The target is a polymerase beta nucleotidyltransferase domain-containing protein from Chloroflexota.

Target sequence: MLENFADFPSAEQLEPLARKFGLRLIVLFGSTARGVMNRESDIDLGVLSEKPLSLVQRRRLWSALSAFFPADVDLTMLDHADPLVSYQVASEGVILFETIPFAWETWKSYAVRRYWDTHKFRESQSAYLTRRAEELRHVALE

Starting minibinder: GSEEEKTAEEIEEEIEEALDDAEDILAEFQQKAKKNGGLSSKHKREVLQVKRDLKDMFGEYFAKSGHISPESVEILEILLEEFEELLQ

This is the structural model for those sequences.
Amino acid sequence: MLENFADFPSAEQLEPLARKFGLRLIVLFGSTARGVMNRESDIDLGVLSEKPLSLVQRRRLWSALSAFFPADVDLTMLDHADPLVSYQVASEGVILFETIPFAWETWKSYAVRRYWDTHKFRESQSAYLTRRAEELRHVALE
Amino acid sequence: GSEEEKTAEEIEEEIEEALDDAEDILAEFQQKAKKNGGLSSKHKREVLQVKRDLKDMFGEYFAKSGHISPESVEILEILLEEFEELLQ
């Protein structure tokens, strides 16, 4: 399974970067994880860190990870990620690095449970996120 | 978690730091674009990622405090618009 991505870095190669940035997990997800082998596709990576990363640290992390992969990297921070995003990663993800044994399985269980535990509030959350997106979009893009 | 809950004031200080970092990064890319007659595809991808990260961080701040000052929102809008101009 790990060798389905021969051009991708091994966990051993990723370990120094993961230690530098305090990462617990590096996970491949999206179309590449689903087995779509298109060199034009972006490589979707999710990372979980021990502590929140600053904007500067996120930028440095993106740059460092991009050097390891044969295509453009799209980086998602899994810390406090939206439950839907976390559920997608848990459902599709292929682990590339974990700092300790079973960290990935533990996180997947958390992400799935969190998704279903928050289900009862998702109508309200969806309405809130729609308003928040409109407020931020008004600020951010137009 | 196990960490003490941050005050709204502490979160606002983190917001200000993130905006300052964003300003510094923006200036760096504006200088690169001026020097090189535009940004490379790689640098444009980096700018796009920085924009996404900044938006995500503001979502995280709002989730923690329930509020972001109108002043900080206005500054964020200006910065994101300027980043977008680099992608043109």

Every structure here, and every effect on binding, comes from computational prediction rather than measurement.

The first variant is D21E, in the binder's first helix, where the aspartate rests against the target's L55 and V56. The mutation is computed to be strongly unfavorable, and the binder has no reliable predicted placement. Glutamate keeps the charge and adds just one carbon, so the starting interface may be easy to upset.

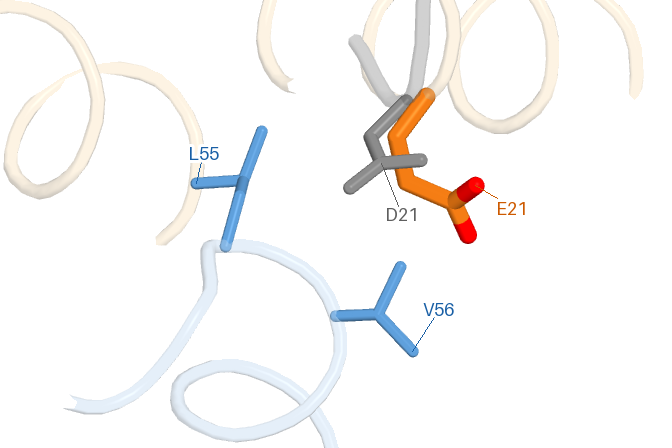
D21E beside the target's L55 and V56, overlaid on the starting pose, with the old side chain gray, the new one orange and target residues blue. Only one of the repeated predictions is pictured each time, with dashes for its possible hydrogen bonds; the description keeps to bonds found in a majority of the models.

E46D shortens a glutamate in the binder's second helix that lies against the target's R59 and W62 and forms a salt bridge with R59. The computed effect is very unfavorable, with no trustworthy pose. Aspartate is probably too short to serve both partners.

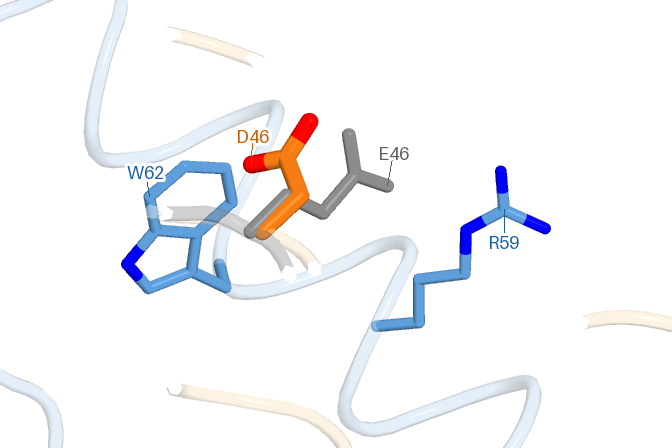
E46D overlaid on the starting pose, with the target's R59 and W62.

Further along that helix, binder R52 makes a salt bridge to D74, on a strand of the target. Replacing it in R52N is computed to be highly unfavorable. The docking becomes uncertain, plausibly because a short, neutral asparagine cannot replace the charge pair.

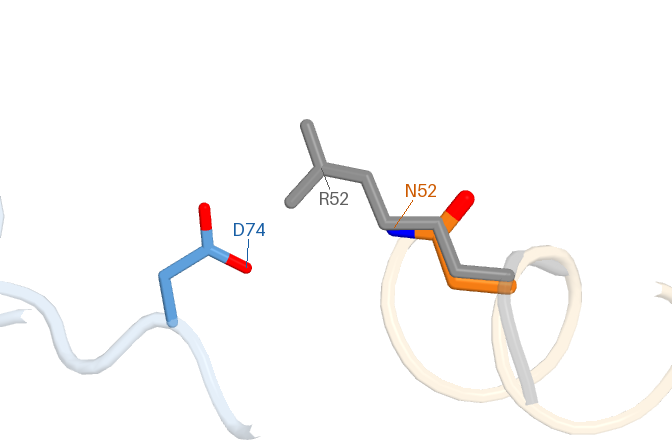
R52N and the target's D74, shown on the starting pose.

F62K puts a lysine in place of a second-helix phenylalanine that leans on the target's R132. This is computed to be very unfavorable. The lysine finds no lasting partner, the binder shifts, and its K32 no longer sits near the target's R59. Trading an aromatic ring for a positive charge beside an arginine may be the trouble.

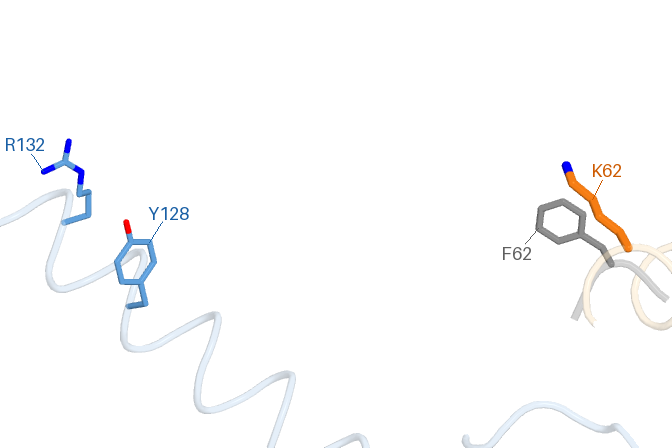
F62K with the target's Y128 and R132.

In the first helix, binder I25 nestles against the target's L55 and R59. The variant I25L is computed to be sharply unfavorable and yields no dependable pose. Leucine has the same size but branches further from the backbone, which suggests that shape matters here as well as hydrophobicity.

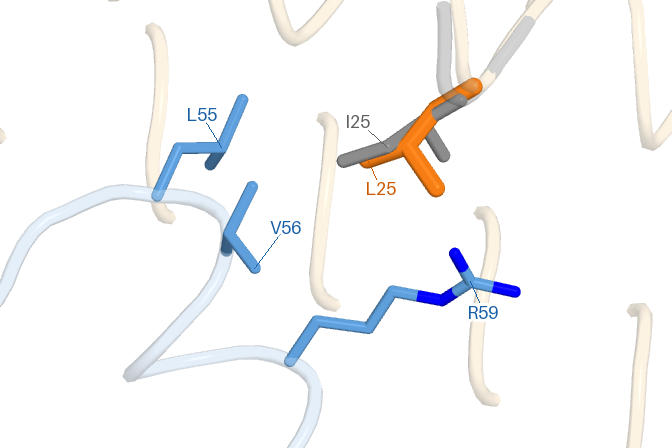
I25L placed on the starting pose, near the target's L55, V56 and R59.

One turn away, E28L replaces the binder's other salt-bridge partner for the target's R59. The computed outcome is again very unfavorable, and the placement is unresolved. Leucine cannot offset the arginine's charge, a role that may matter all the more with binder K32 close by.

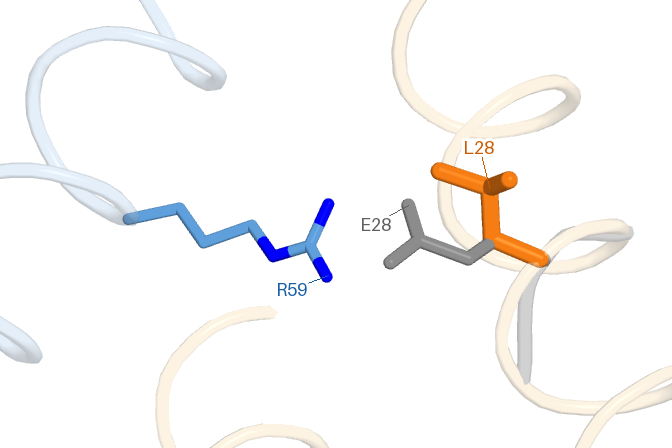
E28L and the target's R59, overlaid on the starting pose.

E46A trims the binder glutamate that touches the target's R59 and W62 down to a methyl group. It is computed to be heavily unfavorable. Alanine still meets W62, but the salt bridge is gone and the binder moves: its R45 leaves W62, and its V50 and K32 leave R59. The long acidic side chain seems to help hold the binder in register.

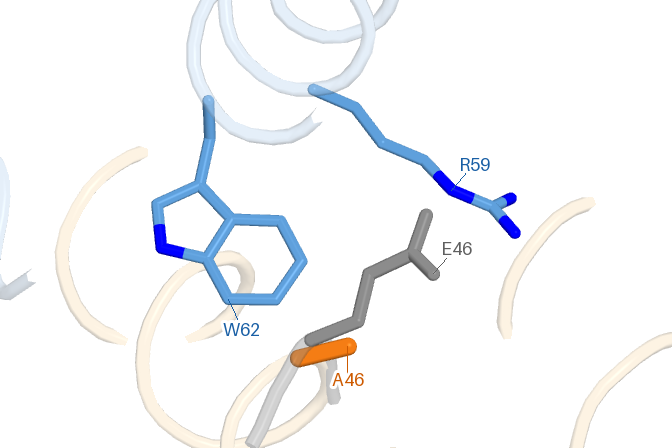
E46A with the target's R59 and W62.

H67S changes a binder loop residue that has no consistent contact with the target. The mutation is computed to be roughly neutral. Serine makes no steady contact either, as might be expected away from the interface, and the starting sequence remains the best design so far.

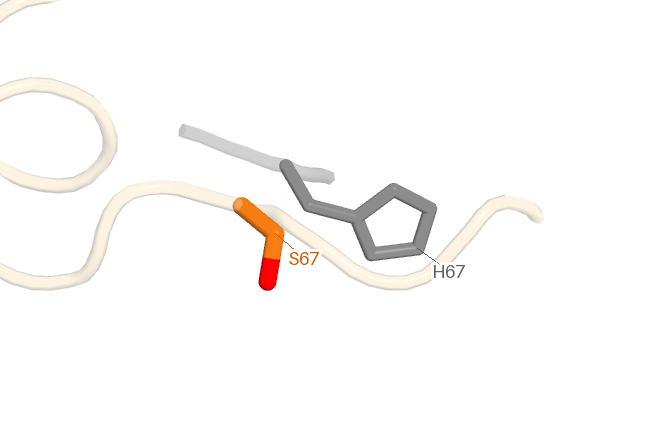
H67S, with no target residue near enough to be drawn.

Binder D53, in the second helix, sits against the target's R58. Lengthening it with D53E is computed to be strongly unfavorable. Glutamate still touches R58, while binder Q49 stops packing against the target's L75. Neither acid forms a salt bridge with R58, so a longer reach may only push the charge somewhere less suitable.

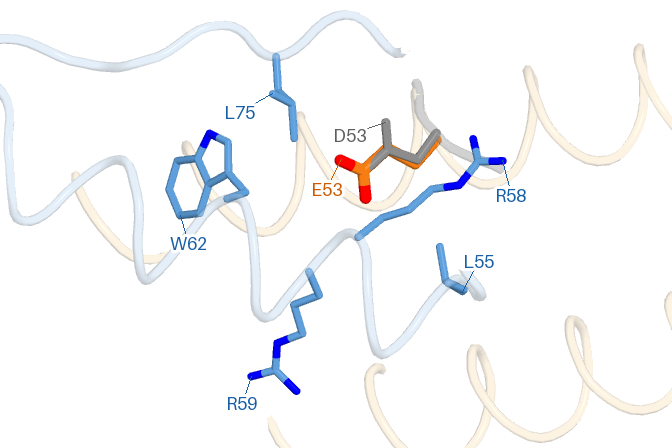
D53E among the target's L55, R58, R59, W62 and L75.

L80W enlarges a leucine in the binder's third helix that touches the target's A140. The computed result is unfavorable. Tryptophan keeps no regular contact with the target, perhaps because its ring does not fit where leucine did.

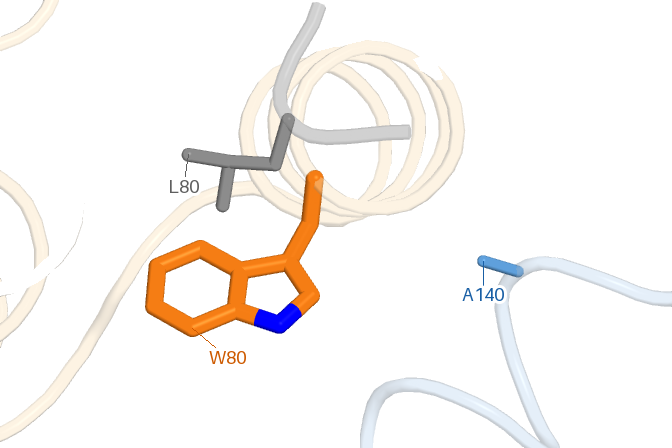
L80W beside the target's A140.

Q49S alters a second-helix glutamine of the binder that packs against the target's W62 and L75 and hydrogen bonds to the L75 backbone. It is computed to be very unfavorable, leaving no convincing pose. Serine can form hydrogen bonds, but probably cannot reach that strand.

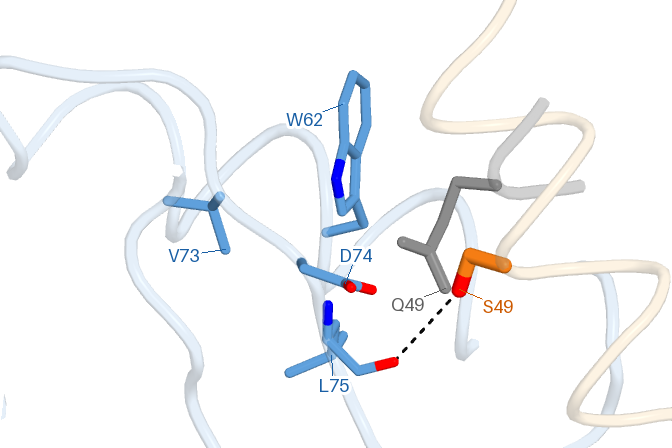
Q49S with the target's W62, V73, D74 and L75.

Q49N keeps the amide that the same glutamine offers to the target's L75 backbone, on a side chain one carbon shorter. This too is computed to be highly unfavorable, and the docking is uncertain. The amide alone appears insufficient without the length to position it.

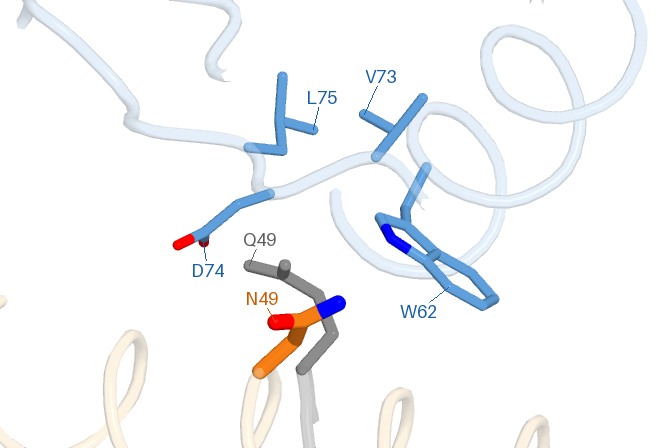
Q49N near the target's W62 and strand residues V73, D74 and L75.

R52D reverses the charge of the binder arginine paired with the target's D74. The swap is computed to be severely unfavorable. No reliable pose emerges, consistent with turning an attraction into a repulsion between two acids.

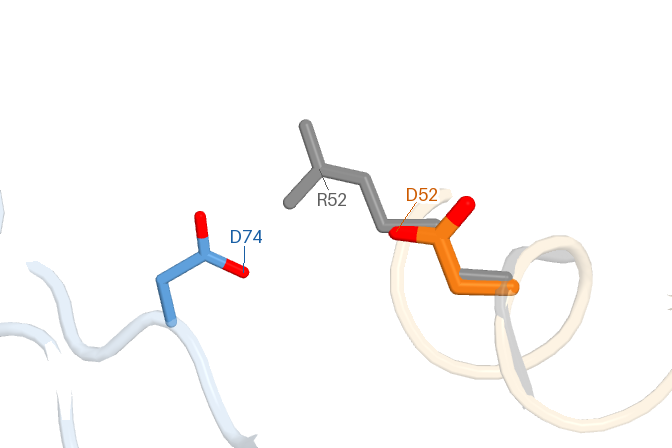
R52D facing the target's D74, overlaid on the starting pose.

D53L replaces the binder aspartate lying against the target's R58 with a nonpolar residue of similar size. The mutation is computed to be favorable, and this variant becomes the best design so far. Leucine keeps the R58 contact, although some packing is lost elsewhere: binder R45 with the target's W62, binder E46 with R59, and binder Q49 with L75. The contacts alone do not explain the gain. One possibility is that this spot, near the target's L55 and the carbon stem of R58, prefers a hydrocarbon to an acid, which would also fit D53E.

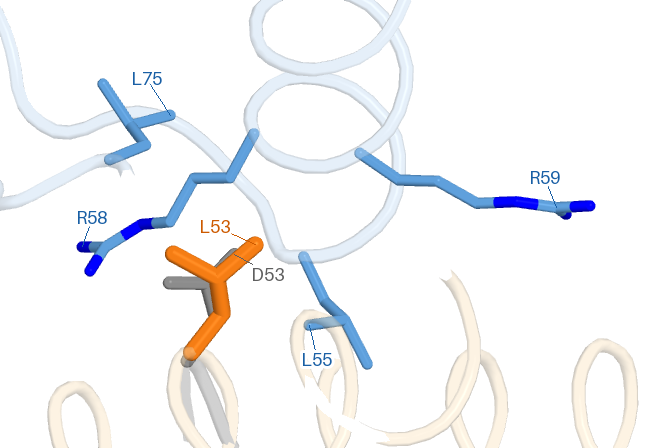
D53L among the target's L55, R58, R59 and L75.

With D53L carried forward, D21E is tried again on the binder aspartate that touches the target's L55 and V56. This time it is computed to be about neutral, and it is not kept. Glutamate packs against both residues and hydrogen bonds to their backbone, without a net gain. Its earlier penalty evidently depends on context, and the interface with D53L may be more forgiving here.

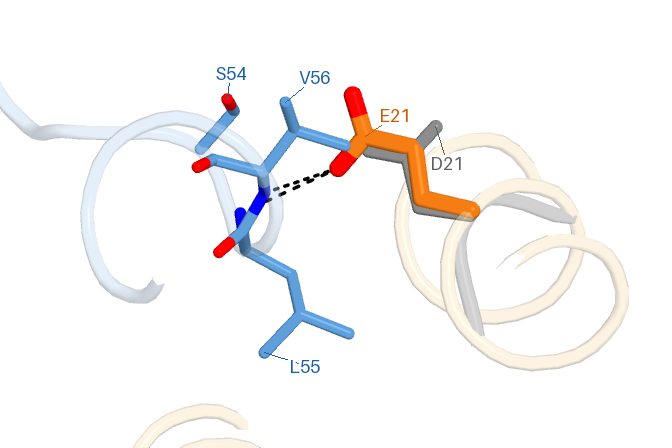
D21E with the target's S54, L55 and V56, the previous binder overlaid on the new pose.

L54Y puts a tyrosine at a second-helix position where the binder's leucine meets the target's L55. The computed effect is strongly unfavorable. The binder adopts a different pose, with the tyrosine against the target's R59 instead. The ring is likely too bulky for the close fit around L55.

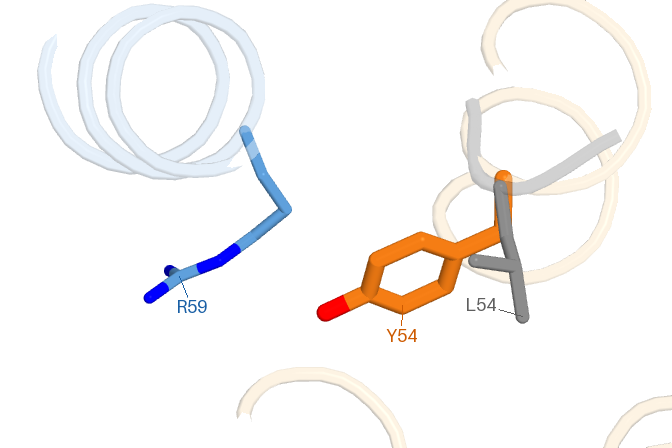
L54Y and the target's R59, with the previous binder overlaid on the new pose.

E46D also returns on the D53L background, where the binder's glutamate still pairs with the target's R59 and packs against W62. Once more it is computed to be very unfavorable. Aspartate loses the salt bridge and only grazes W62, and the pose slips. Together with E46A, this points to a need for both charge and length.

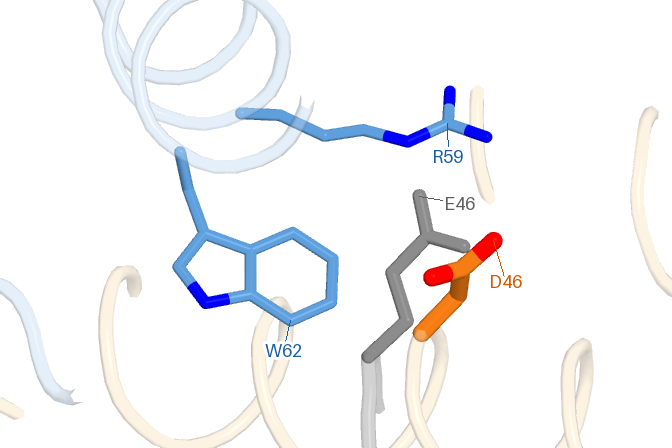
E46D in the D53L design, with the target's R59 and W62.

Q49Y brings an aromatic ring to the binder position that now touches the target's W62 and hydrogen bonds to the L75 backbone. It is computed to be unfavorable. Tyrosine keeps the W62 contact but not the hydrogen bond. Binder L53 gains contacts with the target's L55 and R59, while binder R45 loses its salt bridge to D42 and binder L54 parts from L55. As with serine and asparagine, the likely problem is the lack of an amide that reaches the strand.

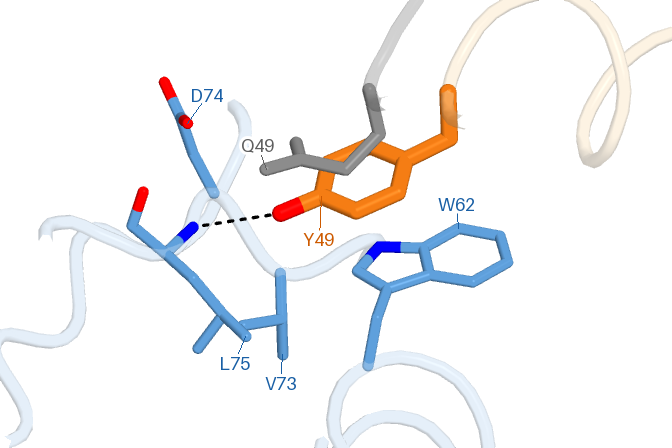
Q49Y with the target's W62, V73, D74 and L75.

R52K changes a binder arginine that, in the best design so far, only brushes the target's D74, L75 and T76. The mutation is computed to be favorable, and it is kept. Lysine packs against D74, forms a salt bridge with it, and hydrogen bonds to T76 and the L75 backbone. Binder L53 also gains a contact with L75. Unlike asparagine or aspartate, lysine preserves the positive charge, and its compact tip seems to fit this strand better than arginine's broad one.

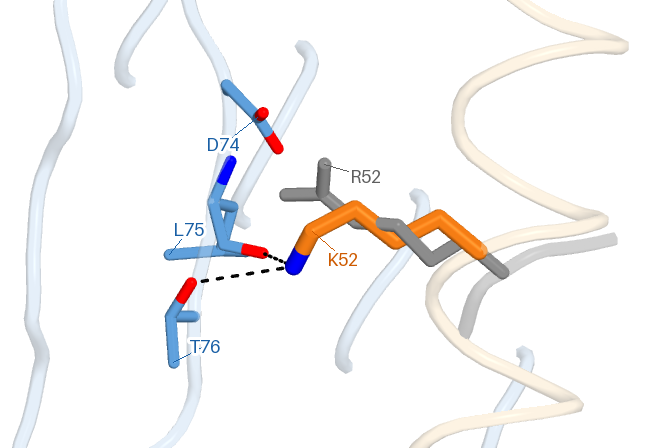
R52K with the target's D74, L75 and T76.

The best design overall combines D53L and R52K. Its computed binding is far more favorable than that of the start, and its interface is predicted with confidence.

Final sequence: GSEEEKTAEEIEEEIEEALDDAEDILAEFQQKAKKNGGLSSKHKREVLQVKKLLKDMFGEYFAKSGHISPESVEILEILLEEFEELLQ

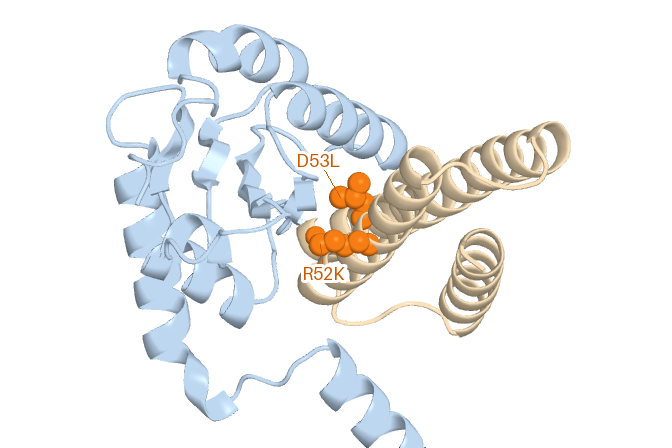
The final complex, with the target pale blue, the binder pale orange and the mutated side chains as orange spheres.

The predictions favor a binder that grips the target's helix from L55 to W62 along with the neighboring strand. Around the target's L55 and R58, they favor closely fitted nonpolar side chains: isoleucine at binder position 25 and leucines at 53 and 54, accompanied by the untested V50 and M57. The target's R59 is best met by glutamates at binder positions 28 and 46. Along the strand, the preference is for glutamine at binder position 49, reaching the L75 backbone, and lysine at 52, engaging D74, L75 and T76. Binder R45 and E60 add salt bridges, to the target's D42 and D72 and to R58 respectively, though neither is varied here.

The predictions argue against shortening binder residues 46 or 49, removing the charge at 28 or 52, placing an acid at 53 or a lysine at 62, and introducing large rings at 49, 54 or 80. Even conservative swaps can carry a large computed cost, and as D21E shows, that cost can change once another part of the interface does.